The starting design was a nanobody of 124 residues, set against a bacterial DUF2442 domain-containing protein. It lay across a largely β-stranded surface of the target, touching it with all three complementarity-determining regions (CDRs) and part of its framework. All structures and outcomes described here were computed, and none was confirmed by experiment.

Target sequence: MSTLTKKPETVFATDVWFADSKLYVRLTEGREIGVPIDWYPRLRDASEEDLNNWRFIGLGQGIHWESLDEDLLVAGFLSA

Starting nanobody: QVQLQESGGGLVQAGESLRLSCAASGGTSSIEEMGWFRQAPGKEREFVASILVSDGRTYAMDFVKGRFTISRDNSKNTLYLQMNSLKPEDTAVYYCAAMTVTSTKGSKKANYYWGQGTQVTVSS

Modelled complex:
Amino acid sequence: MSTLTKKPETVFATDVWFADSKLYVRLTEGREIGVPIDWYPRLRDASEEDLNNWRFIGLGQGIHWESLDEDLLVAGFLSA
Amino acid sequence: QVQLQESGGGLVQAGESLRLSCAASGGTSSIEEMGWFRQAPGKEREFVASILVSDGRTYAMDFVKGRFTISRDNSKNTLYLQMNSLKPEDTAVYYCAAMTVTSTKGSKKANYYWGQGTQVTVSS
Repeated sequence: MSTLTKKPETVFATDVWFADSKLYVRLTEGREIGVPIDWYPRLRDASEEDLNNWRFIGLGQGIHWESLDEDLLVAGFLSA
Repeated sequence: QVQLQESGGGLVQAGESLRLSCAASGGTSSIEEMGWFRQAPGKEREFVASILVSDGRTYAMDFVKGRFTISRDNSKNTLYLQMNSLKPEDTAVYYCAAMTVTSTKGSKKANYYWGQGTQVTVSS
């Protein structure tokens, strides 16, 4: 198996949305990853207004909530 | 349709500097973030640094902090990467990237645009 030291190709977020108490991210290579909001105390405890106030950062490598001072990185989802 | 044109690459000795430029055209008012990626031979393309159009906040990988500075000329829609103290490990094709965002009910979609790349070669 030639994947012992294989590095993943760079992937970015292309779509982000919330549904059913989860944060969903679609990636450039096509995967969709859903994570429970409850895993992140600052998101879990946030008002709906603050939770919806986010932006992409690092050209799609992450998501930033300015009012919550919280970042979620795409690489973090893939390593879990 | 956003179009990106890089320039400024070349061959330099270790320890020298280069400044890369990227001119953006076509739909540039919709760009939310611009940045640089690089790809060395036989390796995957990797993020280097980016800058937010709205407030100039920057993001950069640790391996370039203190050596590379990203900046943007707001009046010319031109992105720069100042690369100082270059090392042979910095040898790569450097790509300019731009991102626009389409927002719809409860979701956002990122759209990415890429330049053709400019070669940077650092000899020891």

Residues are numbered sequentially along each chain, without an antibody numbering scheme. In CDR3, the backbones of Lys108 and Ala110 paired with those of the target's Val16 and Thr14, much as neighboring strands do in a sheet. The binder's Phe37, Met99, Val101, Tyr112 and Trp114 covered hydrophobic ground formed by the target's Phe12, Phe56 and Leu59. Glu33 of CDR1 reached the target's backbone at Gly58 and Leu59, while CDR2 lay beside the target's Arg55, Ile57 and Glu66.

## Mutant 1: positions 52 and 57

The first mutant changed leucine 52 to valine and arginine 57 to lysine, both in CDR2. Leu52 had rested against the target's Arg55, and Arg57 had formed a salt bridge with the target's Glu66. The mutant ranked about level with the starting design, which was retained. Valine still touched Arg55, and lysine preserved the salt bridge, though its charge lay near that of Arg55. The conservative replacements apparently did much the same work as the originals.

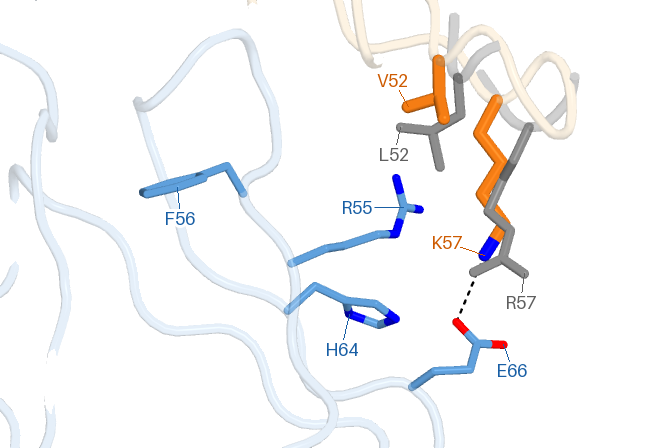
Leucine 52 to valine and arginine 57 to lysine near the target's Arg55 and Glu66, with old side chains gray, new ones orange and target residues blue. Each close-up shows one of several predicted models, with close polar atoms joined by dashes; some don't hold up in repeat predictions, and the text doesn't count them.

## Mutant 2: positions 52 and 112

Next, leucine 52 to tyrosine was combined with tyrosine 112 to arginine. Leu52 had touched the target's Arg55, while Tyr112 had lain against the target's Phe12 and Leu59 and hydrogen-bonded to the backbone of Ala13 and Leu59. The modelled interface improved, and both mutations were carried forward.

Tyr52 kept the Arg55 contact and also reached the target's Phe56, packing against it and bonding to its backbone. Arg112 gave up packing on Leu59 but retained the other contacts, its guanidinium group being well suited to backbone carbonyls. The longer reach at 52 may have helped, although the pair left the credit undivided.

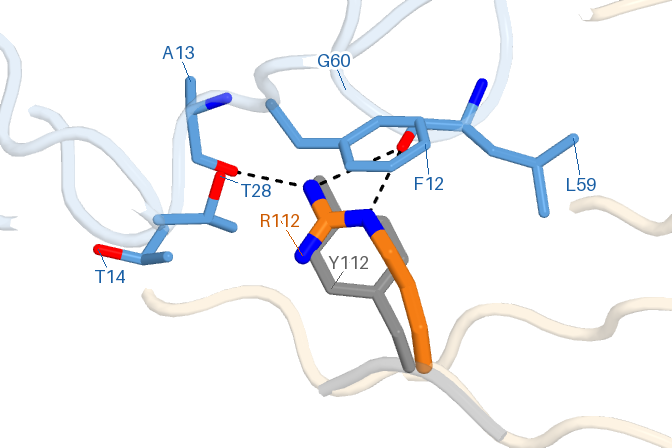
Tyrosine 112 to arginine beside the target's Phe12, Ala13 and Leu59.

## Mutant 3: position 35

Glycine 35, which only grazed the target's Leu59, was changed to serine. This mutation was computed to be unfavorable and was dropped. Both Ser35 and the binder's Arg112 now packed against Leu59, so added contact brought no benefit. A hydroxyl may have been poorly accommodated beside that hydrophobic side chain.

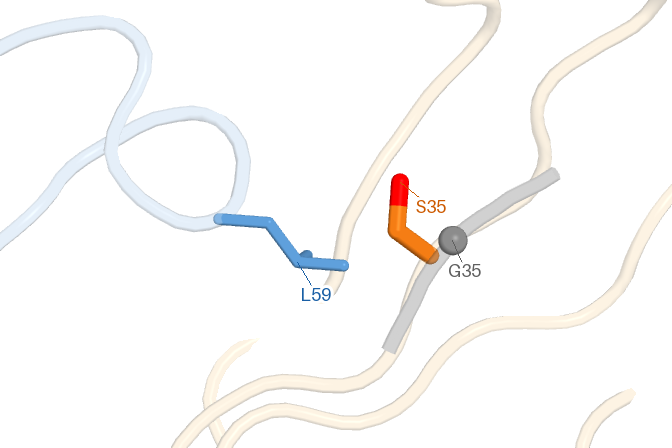
Glycine 35 to serine next to the target's Leu59.

## Mutant 4: positions 34 and 57

Methionine 34 to serine was paired with arginine 57 to valine. Met34 had scarcely met the target's Leu59, and Arg57 had sat between the target's attractive Glu66 and repulsive Arg55. Predicted binding was essentially unchanged, and the best design so far stood. Ser34 remained marginal, while Val57 lost both charge interactions. The two losses may have offset each other.

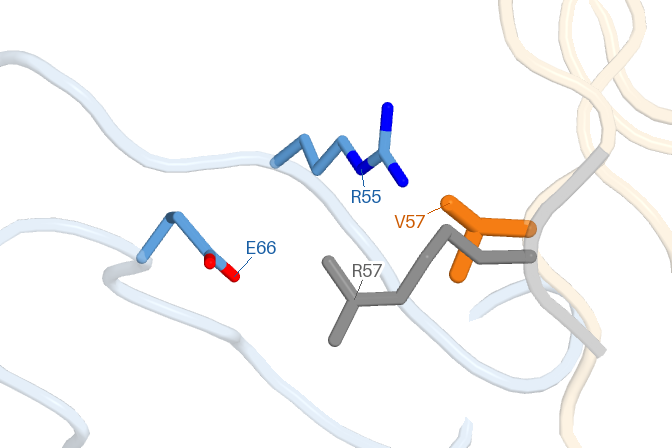
Arginine 57 to valine, with the target's Arg55 and Glu66.

## Mutant 5: positions 33 and 98

This mutant carried glutamate 33 to arginine and alanine 98 to glycine. Glu33 had packed along the target's Ile57, Gly58 and Leu59, hydrogen-bonding to the backbone of the latter two, whereas Ala98 had only brushed Leu59. The mutant ranked far lower and was discarded. No reliable pose emerged, so its contacts could not be read. Replacing a carboxylate that can accept backbone hydrogen bonds with a long, positive donor was a plausible cause, though glycine might also have loosened the base of CDR3.

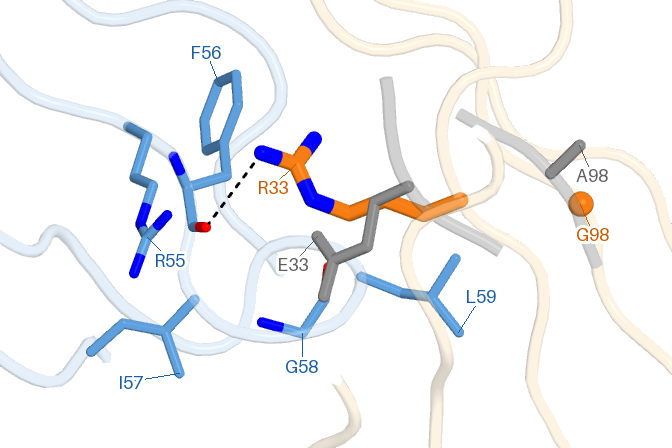
Glutamate 33 to arginine and alanine 98 to glycine, with the target's segment from Arg55 to Leu59.

## Mutant 6: positions 33 and 110

Glutamate 33 to tyrosine came together with alanine 110 to serine. Glu33 had held the target's Gly58–Leu59 backbone, and Ala110 had paired with the target's Thr14 while packing on Phe56. The modelled interface deteriorated sharply, and neither mutation was kept.

Tyr33 left the glutamate's partners and bonded to the backbone of Phe56, a bond that the binder's Tyr52 lost. Ser110 added a hydrogen bond to Thr14 but no longer packed on Phe56. Either disturbance could have accounted for the decline.

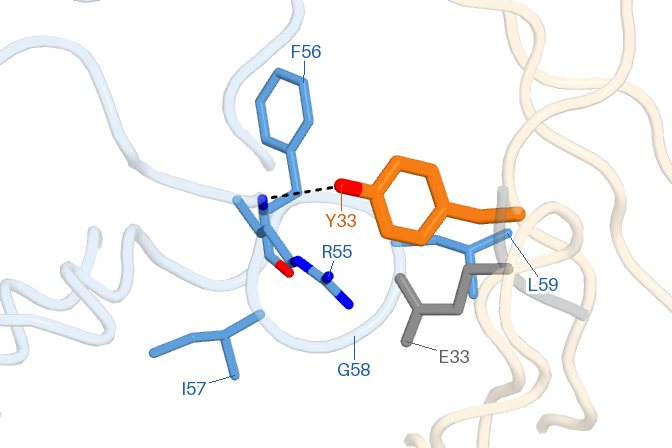
Glutamate 33 to tyrosine near the target's Phe56, Gly58 and Leu59.

## Mutant 7: position 52

Tyrosine 52, which touched the target's Arg55 and Phe56 and bonded to the Phe56 backbone, was changed to tryptophan. The mutant was predicted to bind better and became the best design so far. Trp52 retained the hydrogen bond and the Arg55 contact, and exchanged packing on Phe56 for packing on the target's Ile57 and His64. The indole probably suited this site because it joins a broad flat face to a hydrogen-bond donor.

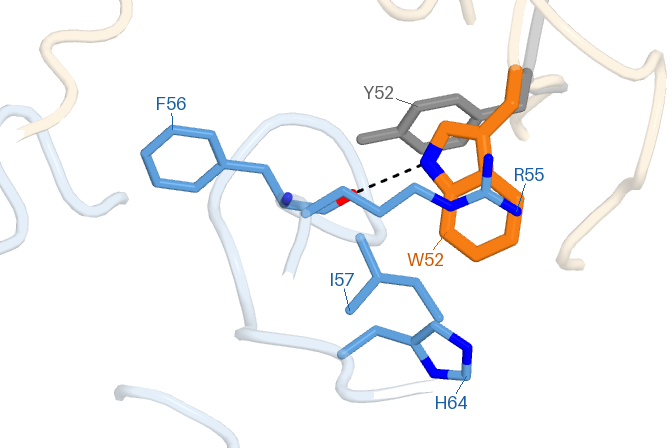
Tyrosine 52 to tryptophan among the target's Arg55, Phe56, Ile57 and His64.

## Mutant 8: position 98

Alanine 98, at the fringe of the target's Leu59, was changed to valine. The mutation was computed to be about neutral and was not adopted. Valine came no more firmly into contact, suggesting that the extra carbons found little target surface to cover.

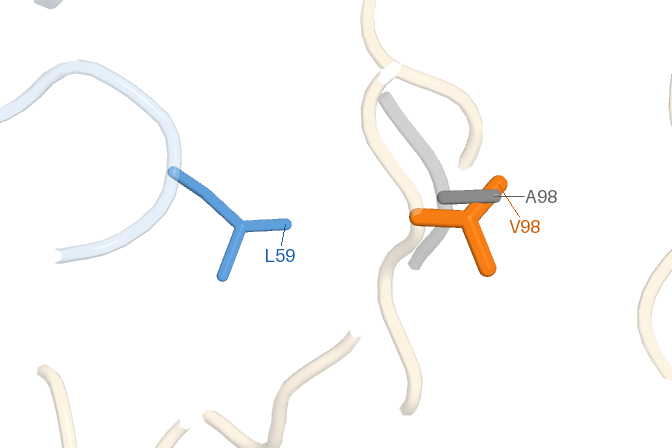
Alanine 98 to valine near the target's Leu59.

## Mutant 9: position 55

The binder's Asp55 had a salt bridge with the target's Arg55 in the best design so far. Changing aspartate 55 to threonine gave a mutant expected to be a weaker binder, and it was set aside. Threonine made no lasting contact with the target, and Trp52 lost its hydrogen bond to the target's Phe56. The charge pair may therefore have also steadied the rest of CDR2.

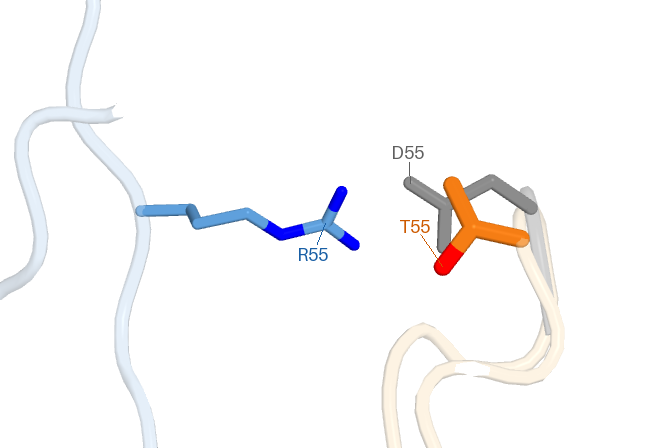
Aspartate 55 to threonine opposite the target's Arg55.

## Mutant 10: positions 109 and 112

Two CDR3 mutations followed, lysine 109 to tyrosine and arginine 112 to methionine. Lys109 had formed a salt bridge with the target's Asp15, and Arg112 had touched the target's Phe12 and bonded to the backbone of Ala13 and Leu59. The pair ranked lower and was not carried forward.

Tyr109 still leaned on Asp15, and Met112 packed on Phe12 and Leu59, but the salt bridge and hydrogen bonds were gone. The binder's Phe37 and Trp114 also left Phe12. Hydrophobic packing seemed a poor substitute for the polar interactions.

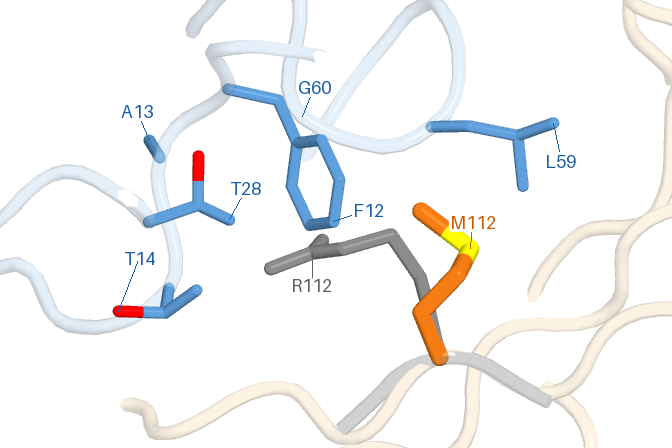
Arginine 112 to methionine beside the target's Phe12, Ala13 and Leu59.

## Mutant 11: positions 109 and 110

Lysine 109 to glutamine and alanine 110 to glutamine replaced the partners of the target's Asp15 and of its Thr14 and Phe56, respectively. The mutant was predicted to bind much worse and was rejected. Gln109 had no stable partner. Gln110 still touched Phe56 but lost the backbone pairing with Thr14, bonding instead to the target's Ala13, which Arg112 released. Both the missing charge and the added bulk could have unsettled the paired strand.

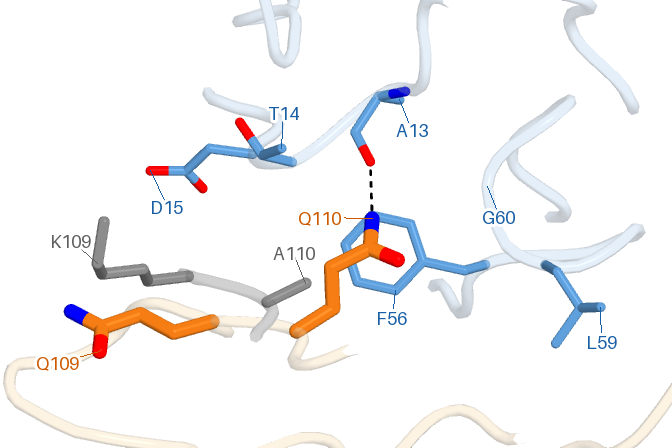
Lysine 109 to glutamine and alanine 110 to glutamine, facing the target's Ala13, Thr14, Asp15 and Phe56.

## Mutant 12: positions 52 and 106

Tryptophan 52 to tyrosine was combined with glycine 106 to lysine. Trp52 had spanned the target's Arg55, Ile57 and His64, while Gly106 had hovered near the target's Val16, Trp17 and Phe18. The modelled interface deteriorated, so both original residues stayed. Tyr52 kept the Arg55 contact and the bond to the target's Phe56 but missed Ile57 and His64, and Lys106 remained peripheral. The result agreed with the preference for tryptophan in mutant 7, though a cost from lysine could not be excluded.

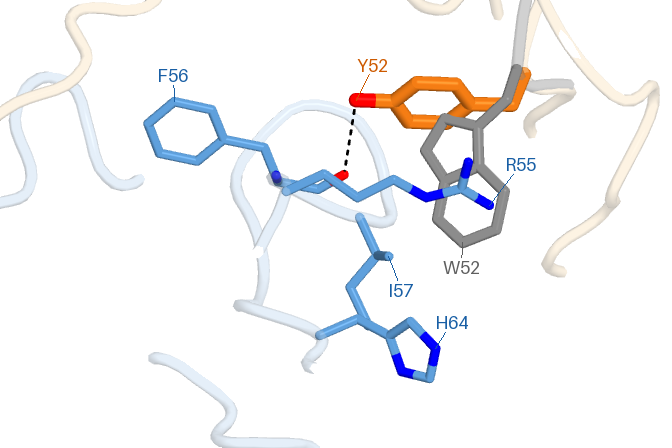
Tryptophan 52 to tyrosine, with the target's Arg55, Phe56, Ile57 and His64.

## Mutant 13: positions 33 and 55

Glutamate 33 to leucine and aspartate 55 to asparagine altered the residues that engaged the target's Gly58–Leu59 backbone and Arg55, respectively. The combination was computed to be strongly unfavorable and was abandoned. Leu33 packed on the target's Phe56 and Leu59 but could offer no side-chain hydrogen bond, and Asn55 hardly reached Arg55. Both losses probably mattered: removing Asp55 alone had produced a smaller predicted decline.

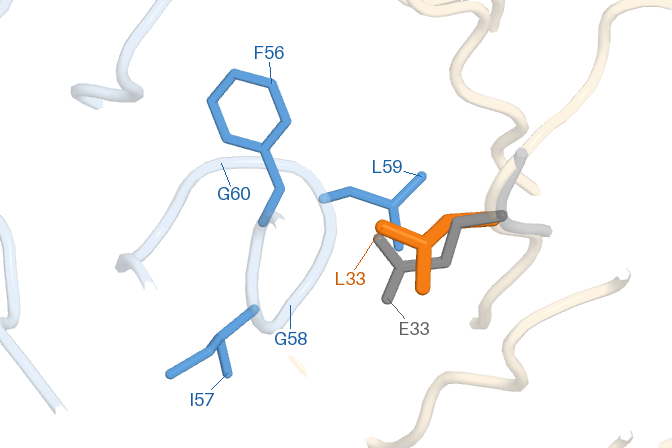
Glutamate 33 to leucine beside the target's Phe56, Gly58 and Leu59.

## Mutant 14: position 110

Alanine 110, paired with the target's Thr14 and touching Phe56, was changed to phenylalanine. Expected to be a much weaker binder, this mutant was not kept. The ring touched Phe56, but the backbone pairing broke and the nanobody shifted, with Trp52 leaving the target's Ile57 and His64. There appeared to be too little room for so large a side chain.

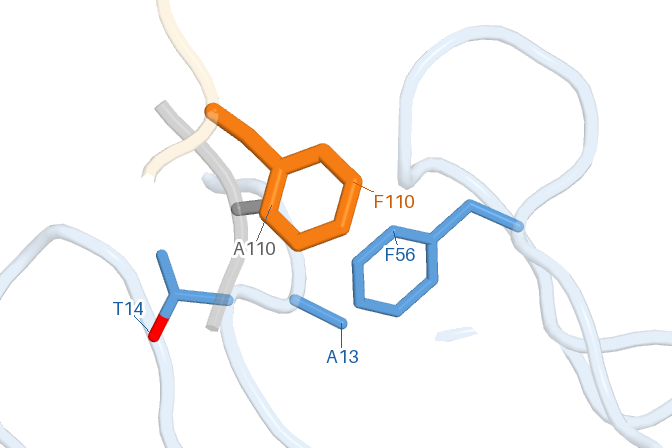
Alanine 110 to phenylalanine near the target's Ala13, Thr14 and Phe56.

## Mutant 15: positions 57 and 107

Arginine 57 to lysine was joined by serine 107 to glycine. Arg57 had bridged to the target's Glu66 close to Arg55, and Ser107 had rested on the target's Trp17. The mutant ranked higher and became the best design so far, with both mutations retained.

Lys57 reproduced the arginine's interactions. Gly107 barely met the target, but the neighboring Gly106 gained a backbone hydrogen bond with the target's Phe18. Glycine's flexibility may have let the strand pairing extend, although that mutation was never tested alone.

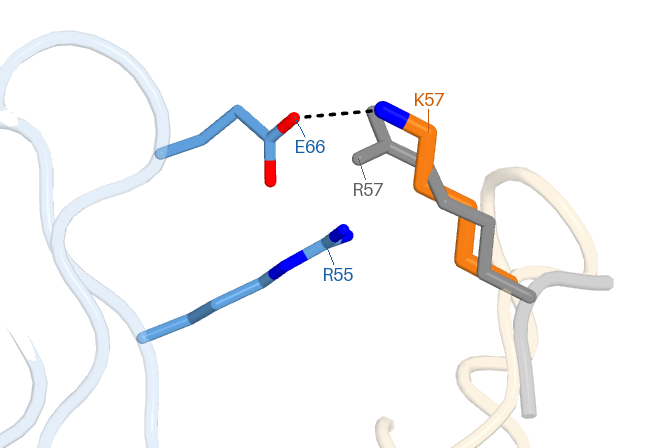
Arginine 57 to lysine, with the target's Arg55 and Glu66.

## Mutant 16: position 112

Arginine 112 to tyrosine restored the starting residue at a position that contacted the target's Phe12 and the backbone of Ala13 and Leu59. The reversion was predicted to bind worse, and arginine stayed. Tyr112 kept the hydrogen bonds and added packing on the target's Thr14 and Leu59, so local contacts did not explain the result. Elsewhere, Phe37 left the target's Phe12 and Trp52 left Ile57 and His64, hinting that the ring seated the nanobody differently.

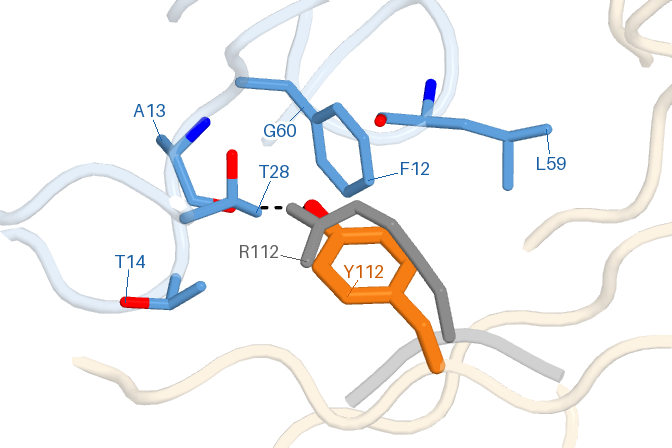
Arginine 112 to tyrosine beside the target's Phe12, Ala13, Thr14 and Leu59.

## The resulting design

Mutant 15 was the best overall, with a confidently modelled interface and a rank far above the start. It carried leucine 52 to tryptophan, arginine 57 to lysine, serine 107 to glycine and tyrosine 112 to arginine.

Final nanobody: QVQLQESGGGLVQAGESLRLSCAASGGTSSIEEMGWFRQAPGKEREFVASIWVSDGKTYAMDFVKGRFTISRDNSKNTLYLQMNSLKPEDTAVYYCAAMTVTSTKGGKKANRYWGQGTQVTVSS

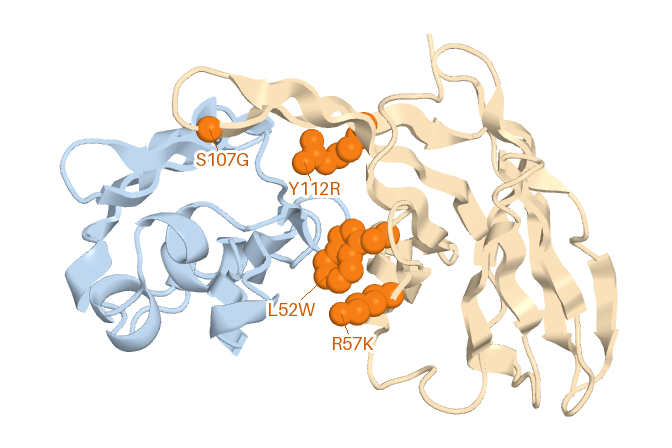
The whole final complex, with the target pale blue, the binder pale orange and side chains that differ from the start as orange spheres.

## What the target asked of a binder

The predictions favored a CDR3 whose backbone paired with the target's Thr14, Val16 and Phe18. That strand did best with a small alanine at 110, lysine at 109 facing the target's Asp15, and perhaps a flexible glycine at 107. Arginine at 112 was preferred to tyrosine for reaching the target's Ala13 and Leu59 backbone. The binder's Phe37, Met99, Val101 and Trp114, never varied, supplied hydrophobic cover for the target's Phe12, Phe56 and Leu59.

In CDR2, the predictions favored tryptophan at 52 and a negative charge at 55 opposite the target's Arg55, while position 57 appeared tolerant. Glutamate at 33 seemed important for holding the target's Gly58–Leu59 backbone: every mutant lacking it ranked far lower, though each carried a second mutation. The models argued against bulk at 110, serine in place of glycine at 35, and trading well-placed hydrogen bonds or the salt bridge at 55 for uncharged contact.